Biochemist: The starting design is a 68-residue minibinder against a single-stranded DNA binding protein.

Target sequence: MNKITITNASREFTEVEQYLMTMDAGIISMKDVADGESIPVDAYLEYKDTKNDGTEAELLSIITVDGKVYSTQSATFKSSLKSIHELMHGKPYAIVKRSGETKAGRAFVDCGLDVNSVK

Starting binder: DELRRLFMAFARHHGGRRERRARRRIVRYLVRQGVSRRRARIAMKVYRKSGAPAAEFLRFLRIVLANN

Computed backbone of the complex, before any changes:
């Protein structure tokens, strides 16, 4: 059984929300989201997922205003999202899914502010 | 106005020393208008990631200033 350790949160989450954001089968990987898709962010949660053999994964999950949950391990995505969340300072917003390639040709997941979501 | 001029000059650059210099000029302008340096720097970082046209992001910057 994997251990979940919460490492950061944009707000307090109930135990039910924590389950839905870390262990629920309905969590959508950001890899499976189409580029250009707009996601209305409510909050985010960062956590470690430690396997029985001690191997750790570091994840960020987003919960949307309508209750969907997305997850990623992408450091670039996490940095972009946290910057956007801090900038908006409680004002409603959406992010846009983006992807790119390194010089080596590896794909990476990122996001940007959906400027048209801001009033 | 000065913000529009600075931002349009910035938007012409795609990396390097000229982009960094232009970005710093915008940050200094925003700080003179009362925006914290941290928030001004974050706003410019968000622009790079937004993919938005310069004019659309300028509208967003004016909203950020109104909520300062």

How does it sit on the target?

Structural biologist: Every structure and outcome here is computed rather than measured, with binding judged from the predicted interface. The binder uses its third and fourth helices. On helix 3, I42, A43 and V46 lie against the target helix that includes S83 to L87, while R38 and K49 form salt bridges with target E86 and D110, respectively. On helix 4, F57, F60 and I63 cover target L87, M88 and residues between L113 and K119. Each round edits the parent sequence, meaning the best design so far.

Biochemist: The first round is V46K. What does the valine touch, and how does lysine fare?

Structural biologist: Binder V46 nestles among target S83, I84, L87 and L113. With lysine, computed binding drops sharply, and no reliable pose emerges. The likely cause is a long, charged side chain entering a mostly hydrophobic patch, where it would shed water without finding a partner.

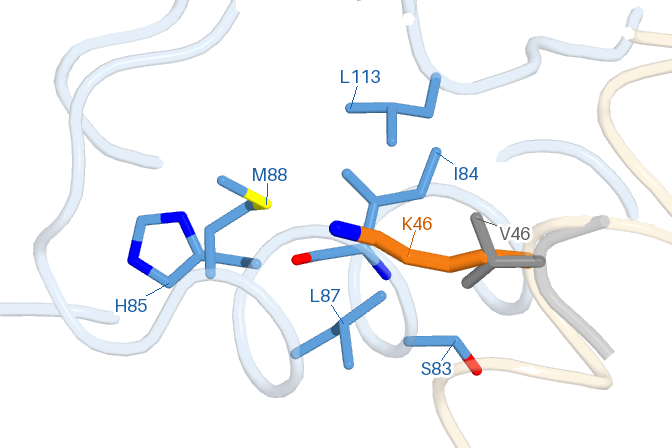
V46K, overlaid on the parent's pose near target S83, I84, L87 and L113, with the old side chain gray, the new one orange and target residues blue. The close-ups each come from a single predicted structure, whose polar contacts are dashed; only those that persist from model to model count as bonds in the text.

Biochemist: What about R38Y, also on helix 3?

Structural biologist: The arginine rests against target E86 and pairs with its charge. The tyrosine variant ranks lower. Its placement is uncertain, so I can't describe new contacts, but a neutral ring cannot replace a salt bridge, which may explain the loss.

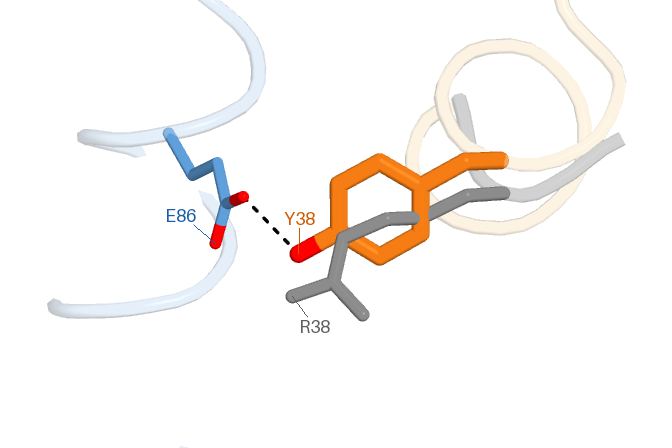
Binder edit R38Y beside target E86.

Biochemist: And V35L?

Structural biologist: Binder V35 sits in a loop and has no consistent contact with the target. Computed binding goes up, so V35L enters the parent sequence. Leucine makes no lasting contact either, although binder R39 now leans on target H89. The effect may be indirect, through the way the loop positions helix 3.

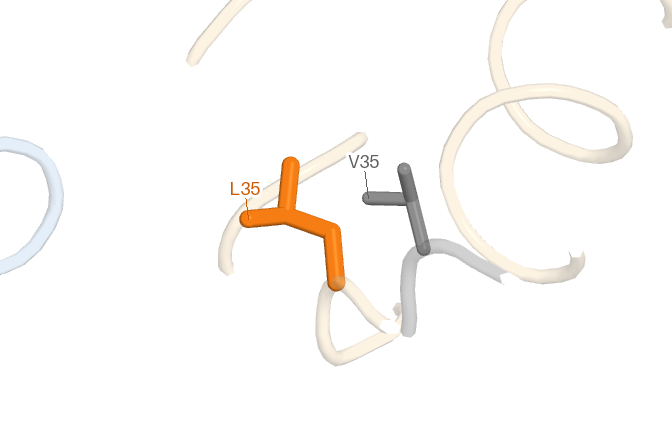
Binder edit V35L, with no target residue near enough to draw.

Biochemist: What happens with R39L?

Structural biologist: Besides meeting H89, this helix 3 arginine hydrogen-bonds to the target backbone at L87. Leucine is predicted to bind far worse. It trades both interactions for packing against target E86, while binder R38 and I42 stop packing there and I63 leaves target K119. The arginine seems to help seat the wider interface.

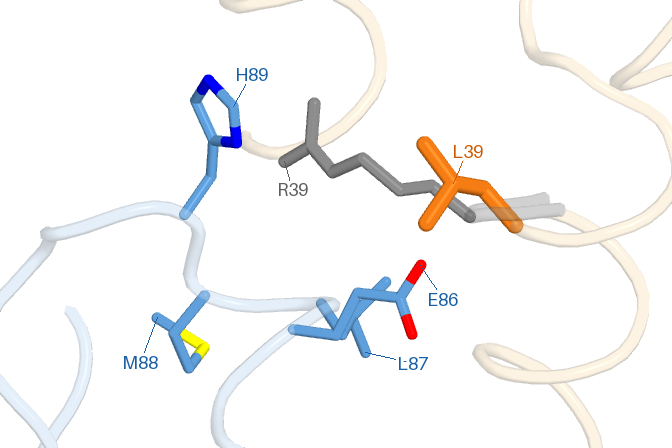
Binder edit R39L with target E86, L87, M88 and H89.

Biochemist: On helix 4, how does F57M do?

Structural biologist: The phenylalanine lies against target V115. With methionine, the design ranks much lower. The new side chain finds no stable contact, and a gained one between binder V64 and target L87 doesn't compensate. A rigid ring probably covers V115 in a way that a flexible chain cannot.

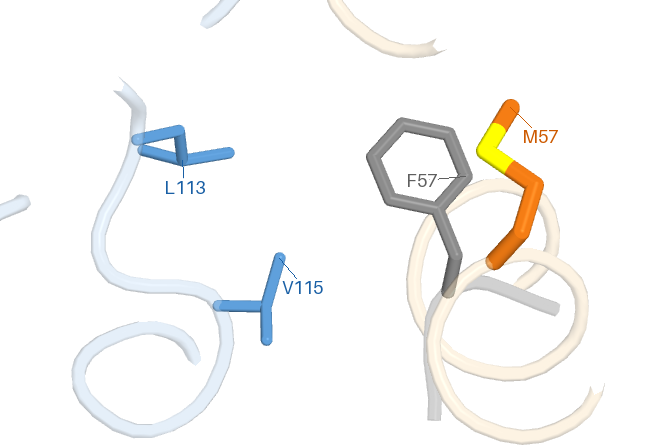
Binder edit F57M near target L113 and V115.

Biochemist: What does S50W do?

Structural biologist: Binder S50, at the end of helix 3, only grazes target R98, L113 and V115. Computed binding falls steeply, and the complex has no dependable arrangement. Light contact need not mean spare room: tryptophan is probably too large for this spot.

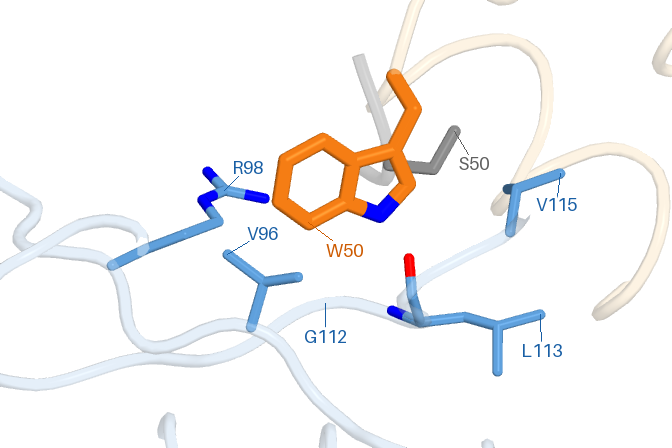
Binder edit S50W among target V96, R98, G112, L113 and V115.

Biochemist: How about F60L?

Structural biologist: Binder F60 projects from helix 4 onto target L87, M88, L113 and V118. The leucine variant is predicted to bind far better and becomes the parent sequence, keeping V35L. L60 holds on to M88, L113 and V118, while binder V64 now reaches L87. My inference is that a smaller hydrophobic side chain lets the helix settle more comfortably. The V64 contact alone is unlikely to explain it, since that also appears with F57M.

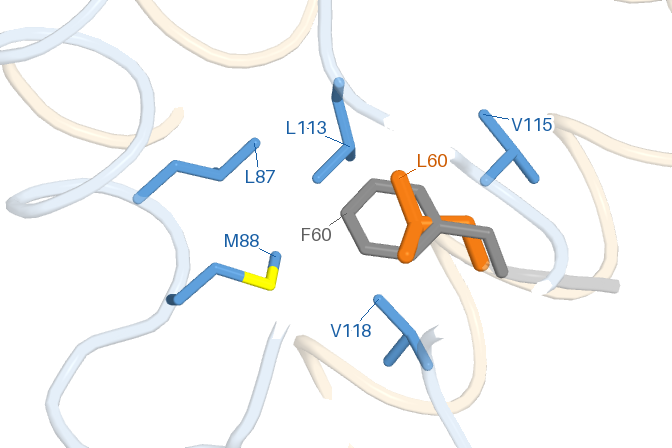
Binder edit F60L against target L87, M88, L113, V115 and V118.

Biochemist: Back at position 39, what comes of R39Y?

Structural biologist: The arginine still bonds to the backbone of target L87 and touches H89. Tyrosine ranks far lower. It keeps a hydrogen bond to that backbone and packs against L87, but loses H89. Binder V46 gains target S83, while packing between R38 and target E86, and between A43 and target L87, disappears. So the hydrogen bond seems insufficient by itself. Both replacements suggest that arginine's reach or charge matters.

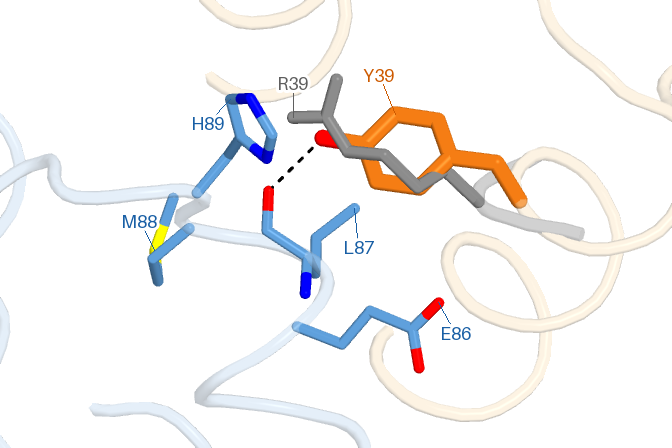
Binder edit R39Y alongside target E86, L87, M88 and H89.

Biochemist: And the round with E56T?

Structural biologist: Binder E56, on helix 4, just brushes target V115 and N116. Computed binding is essentially unchanged, and the parent sequence keeps glutamate. Threonine does pack against V115, plausibly through its methyl group, but that contact brings no evident advantage.

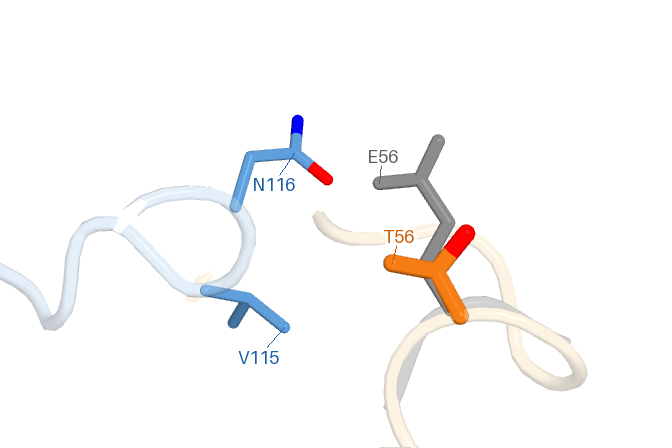
Binder edit E56T next to target V115 and N116.

Biochemist: What is the result of I42E?

Structural biologist: The isoleucine, on helix 3, sits against target S83 and E86. Glutamate sends computed binding down a long way. It still touches both and adds a hydrogen bond to S83, while binder R39 picks up E86 and V46 picks up S83. Those additions are probably outweighed by the cost of partly burying a negative charge beside the target's own glutamate.

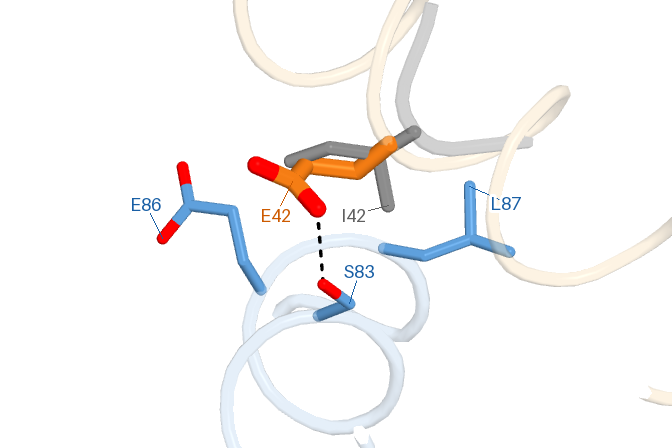
Binder edit I42E with target S83, E86 and L87.

Biochemist: How does V46R compare with the parent sequence?

Structural biologist: There, the valine contacts target I84, L87 and L113. Arginine is predicted to bind worse. The binder adopts a different pose, in which R46 packs against target D42 and V65 and forms a salt bridge with D42, close to the like charge of target R11. As with lysine, the original hydrophobic patch appears not to accept a long, charged side chain.

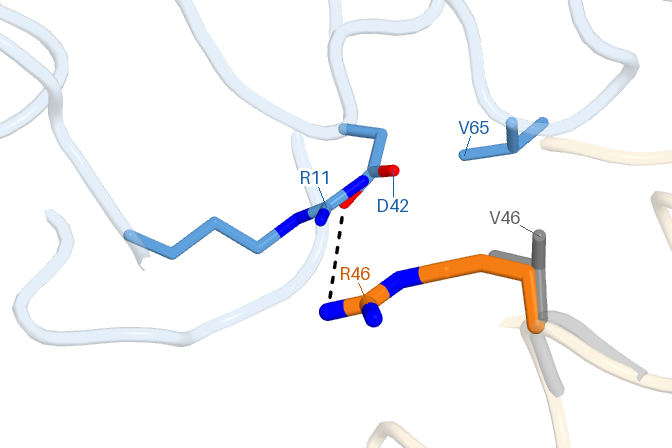
V46R, with the parent binder overlaid on the variant's pose near target R11, D42 and V65.

Biochemist: What about L60W?

Structural biologist: Binder L60 fits against target M88, L113 and V118. Tryptophan ranks far lower, even though it keeps those partners and adds L87 and V115. Binder F57 loses V115, and binder R59 exchanges its hydrogen bonds to the target backbone at V115 and V118 for one to N116. The large ring likely displaces its neighbours, consistent with leucine outranking phenylalanine too.

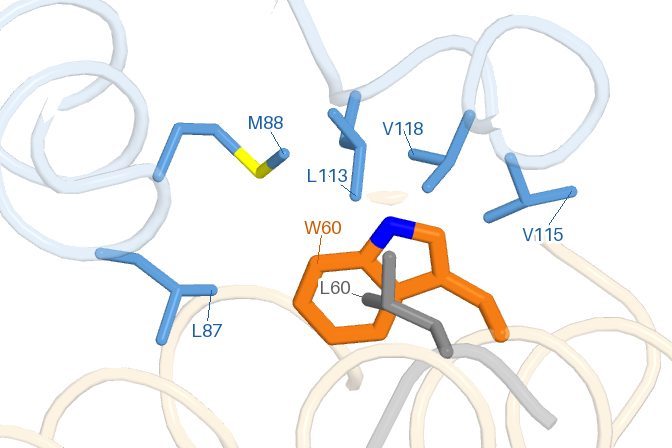
Binder edit L60W among target L87, M88, L113, V115 and V118.

Biochemist: And the same residue on helix 3, V46W?

Structural biologist: This replaces the valine lying on target I84, L87 and L113. Computed binding goes down heavily, with no trustworthy pose to inspect. Tryptophan is uncharged, so charge cannot be the whole story at position 46. Together, the variants suggest a site that needs something both compact and nonpolar.

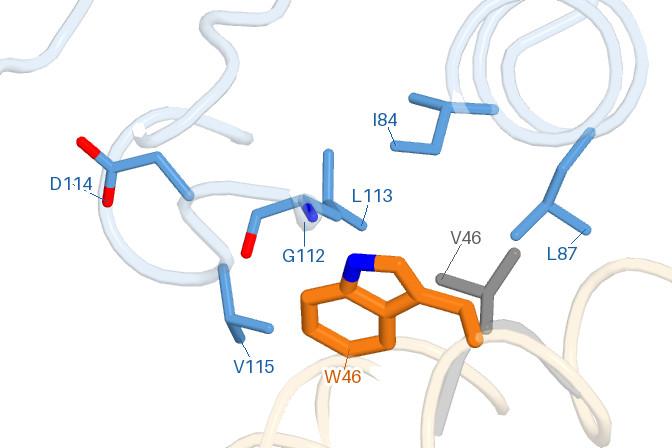
V46W, overlaid on the parent's pose near target I84, L87, L113 and V115.

Biochemist: How does S50M fare?

Structural biologist: The serine makes only glancing contact with target R98, L113 and V115. Methionine is predicted to bind much worse. Its backbone hydrogen-bonds to R98 and its side chain lies on V115, but binder A52 and F57 both lose their hold on that valine. It appears to crowd them out, which fits the size limit suggested by tryptophan.

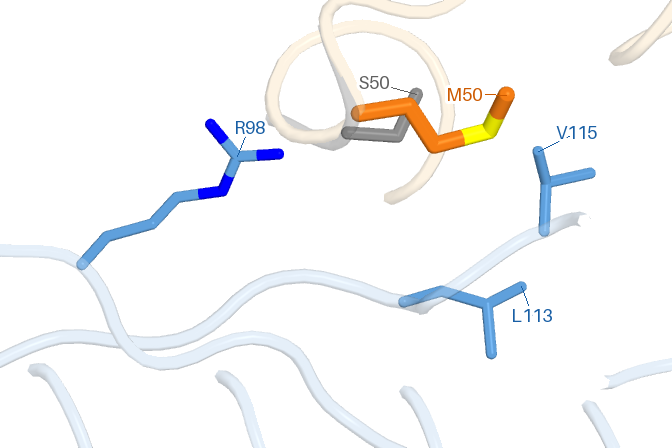
Binder edit S50M beside target R98, L113 and V115.

Biochemist: What does I42T change?

Structural biologist: Binder I42 spans target S83 and E86. With threonine, the design ranks lower. T42 reaches only S83, although binder R39 gains packing against target L87 and V46 against S83. Threonine is branched like isoleucine but shorter and more polar, so this edit and I42E both point toward a need for nonpolar surface here.

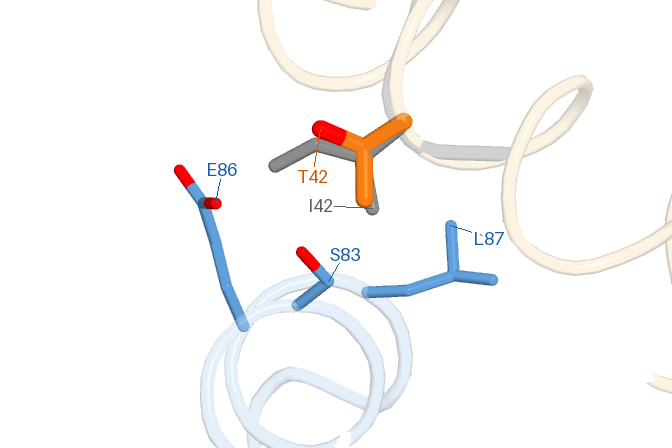
Binder edit I42T near target S83, E86 and L87.

Biochemist: What happens in the A54P round?

Structural biologist: Binder A54 lies near the start of helix 4, without any persistent target contact. Computed binding rises, and A54P joins V35L and F60L in the parent sequence. Proline doesn't engage the target either, so the contacts don't explain the gain. It often suits a helix's first turn and may stiffen the backbone there.

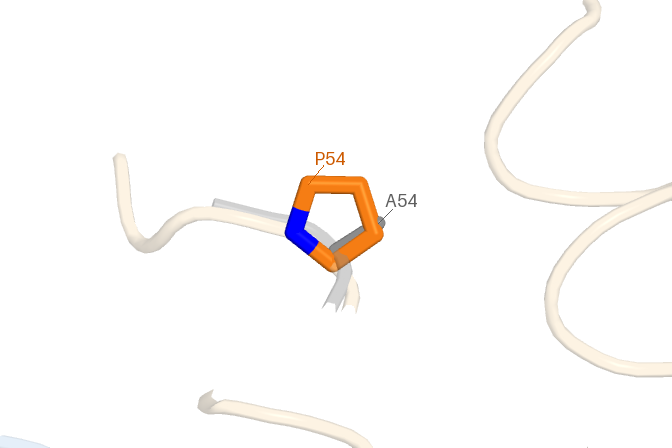
Binder edit A54P, with no target residue within drawing range.

Biochemist: And F57Y?

Structural biologist: The phenylalanine still covers target V115. Tyrosine ranks about level and isn't carried forward. It preserves that contact, and binder N67 gains hydrogen bonds to the target backbone at M88 and H89 without clear benefit. Set beside methionine, this suggests that the aromatic ring is what counts.

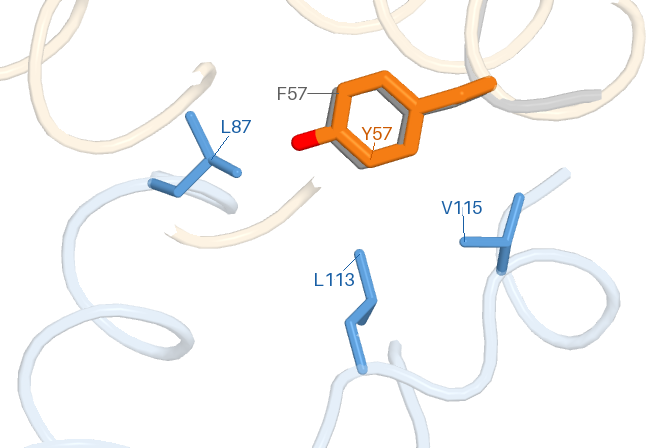
Binder edit F57Y with target L87, L113 and V115.

Biochemist: What about M8F?

Structural biologist: Binder M8 belongs to helix 1 and has no regular contact with the target. Computed binding stays about where it is, so methionine remains. Phenylalanine makes no such contact either, presumably because this position lies outside the binding face.

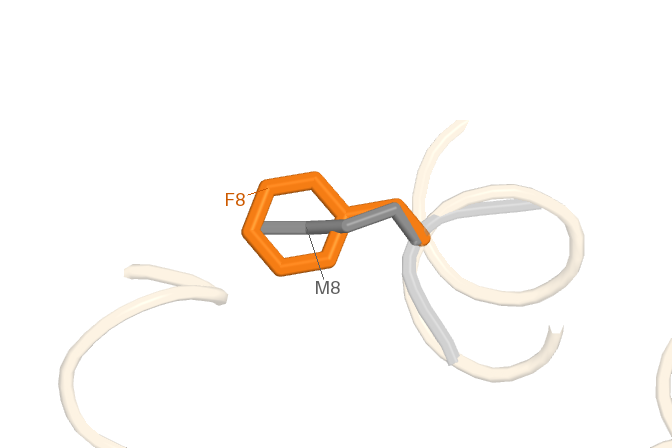
Binder edit M8F, with no target residue close enough to show.

Biochemist: How does R59K come out?

Structural biologist: From helix 4, the arginine hydrogen-bonds to the target backbone at V115 and V118. Lysine is predicted to bind about equally well, and the parent sequence stays as it is. K59 has no sustained target contact, so those bonds seem to add little, perhaps because water serves those groups just as well.

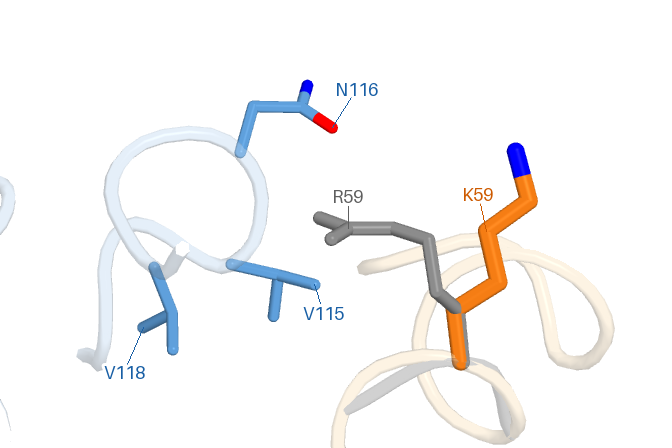
Binder edit R59K near target V115, N116 and V118.

Biochemist: Which design ranks highest overall?

Structural biologist: The one carrying V35L, A54P and F60L. It is predicted to bind far better than the start, with a confidently modelled interface.

Its sequence is: DELRRLFMAFARHHGGRRERRARRRIVRYLVRQGLSRRRARIAMKVYRKSGAPPAEFLRLLRIVLANN

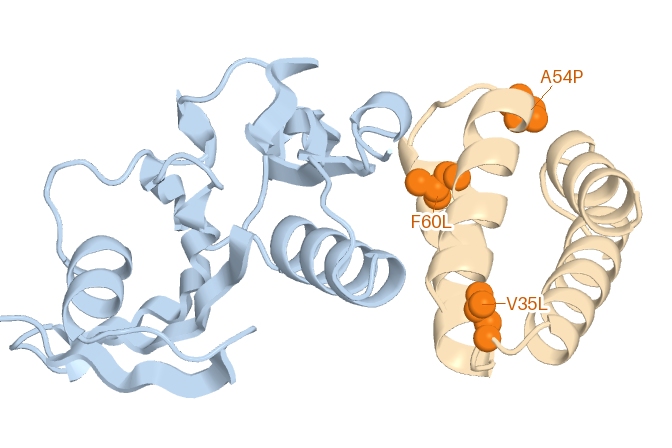
The whole final complex, with the target pale blue, the binder pale orange and the side chains from V35L, A54P and F60L as orange spheres.

Biochemist: So what does this target want from a binder?

Structural biologist: The predictions favor closely fitted hydrophobic side chains over target I84, L87, M88, L113, V115 and V118. On the binder, that means a compact valine at 46, leucine rather than an aromatic at 60, phenylalanine or tyrosine at 57, and a small residue at 50. Along the target helix, they favor isoleucine at 42, arginine at 38 to pair with target E86, and arginine at 39 to reach the target's L87 backbone and H89. Binder K49 also pairs with target D110, though no edit tests it. Away from direct contact, leucine at 35 and proline at 54 raise computed binding, while positions 8, 56 and 59 tolerate the replacements tried.

The predictions disfavor charge or bulk at 46, large side chains at 50 and 60, acidic or small polar residues at 42, and giving up the arginines at 38 and 39. On this surface, an added contact seems worth little if it buries a charge or pushes neighbouring residues off the target.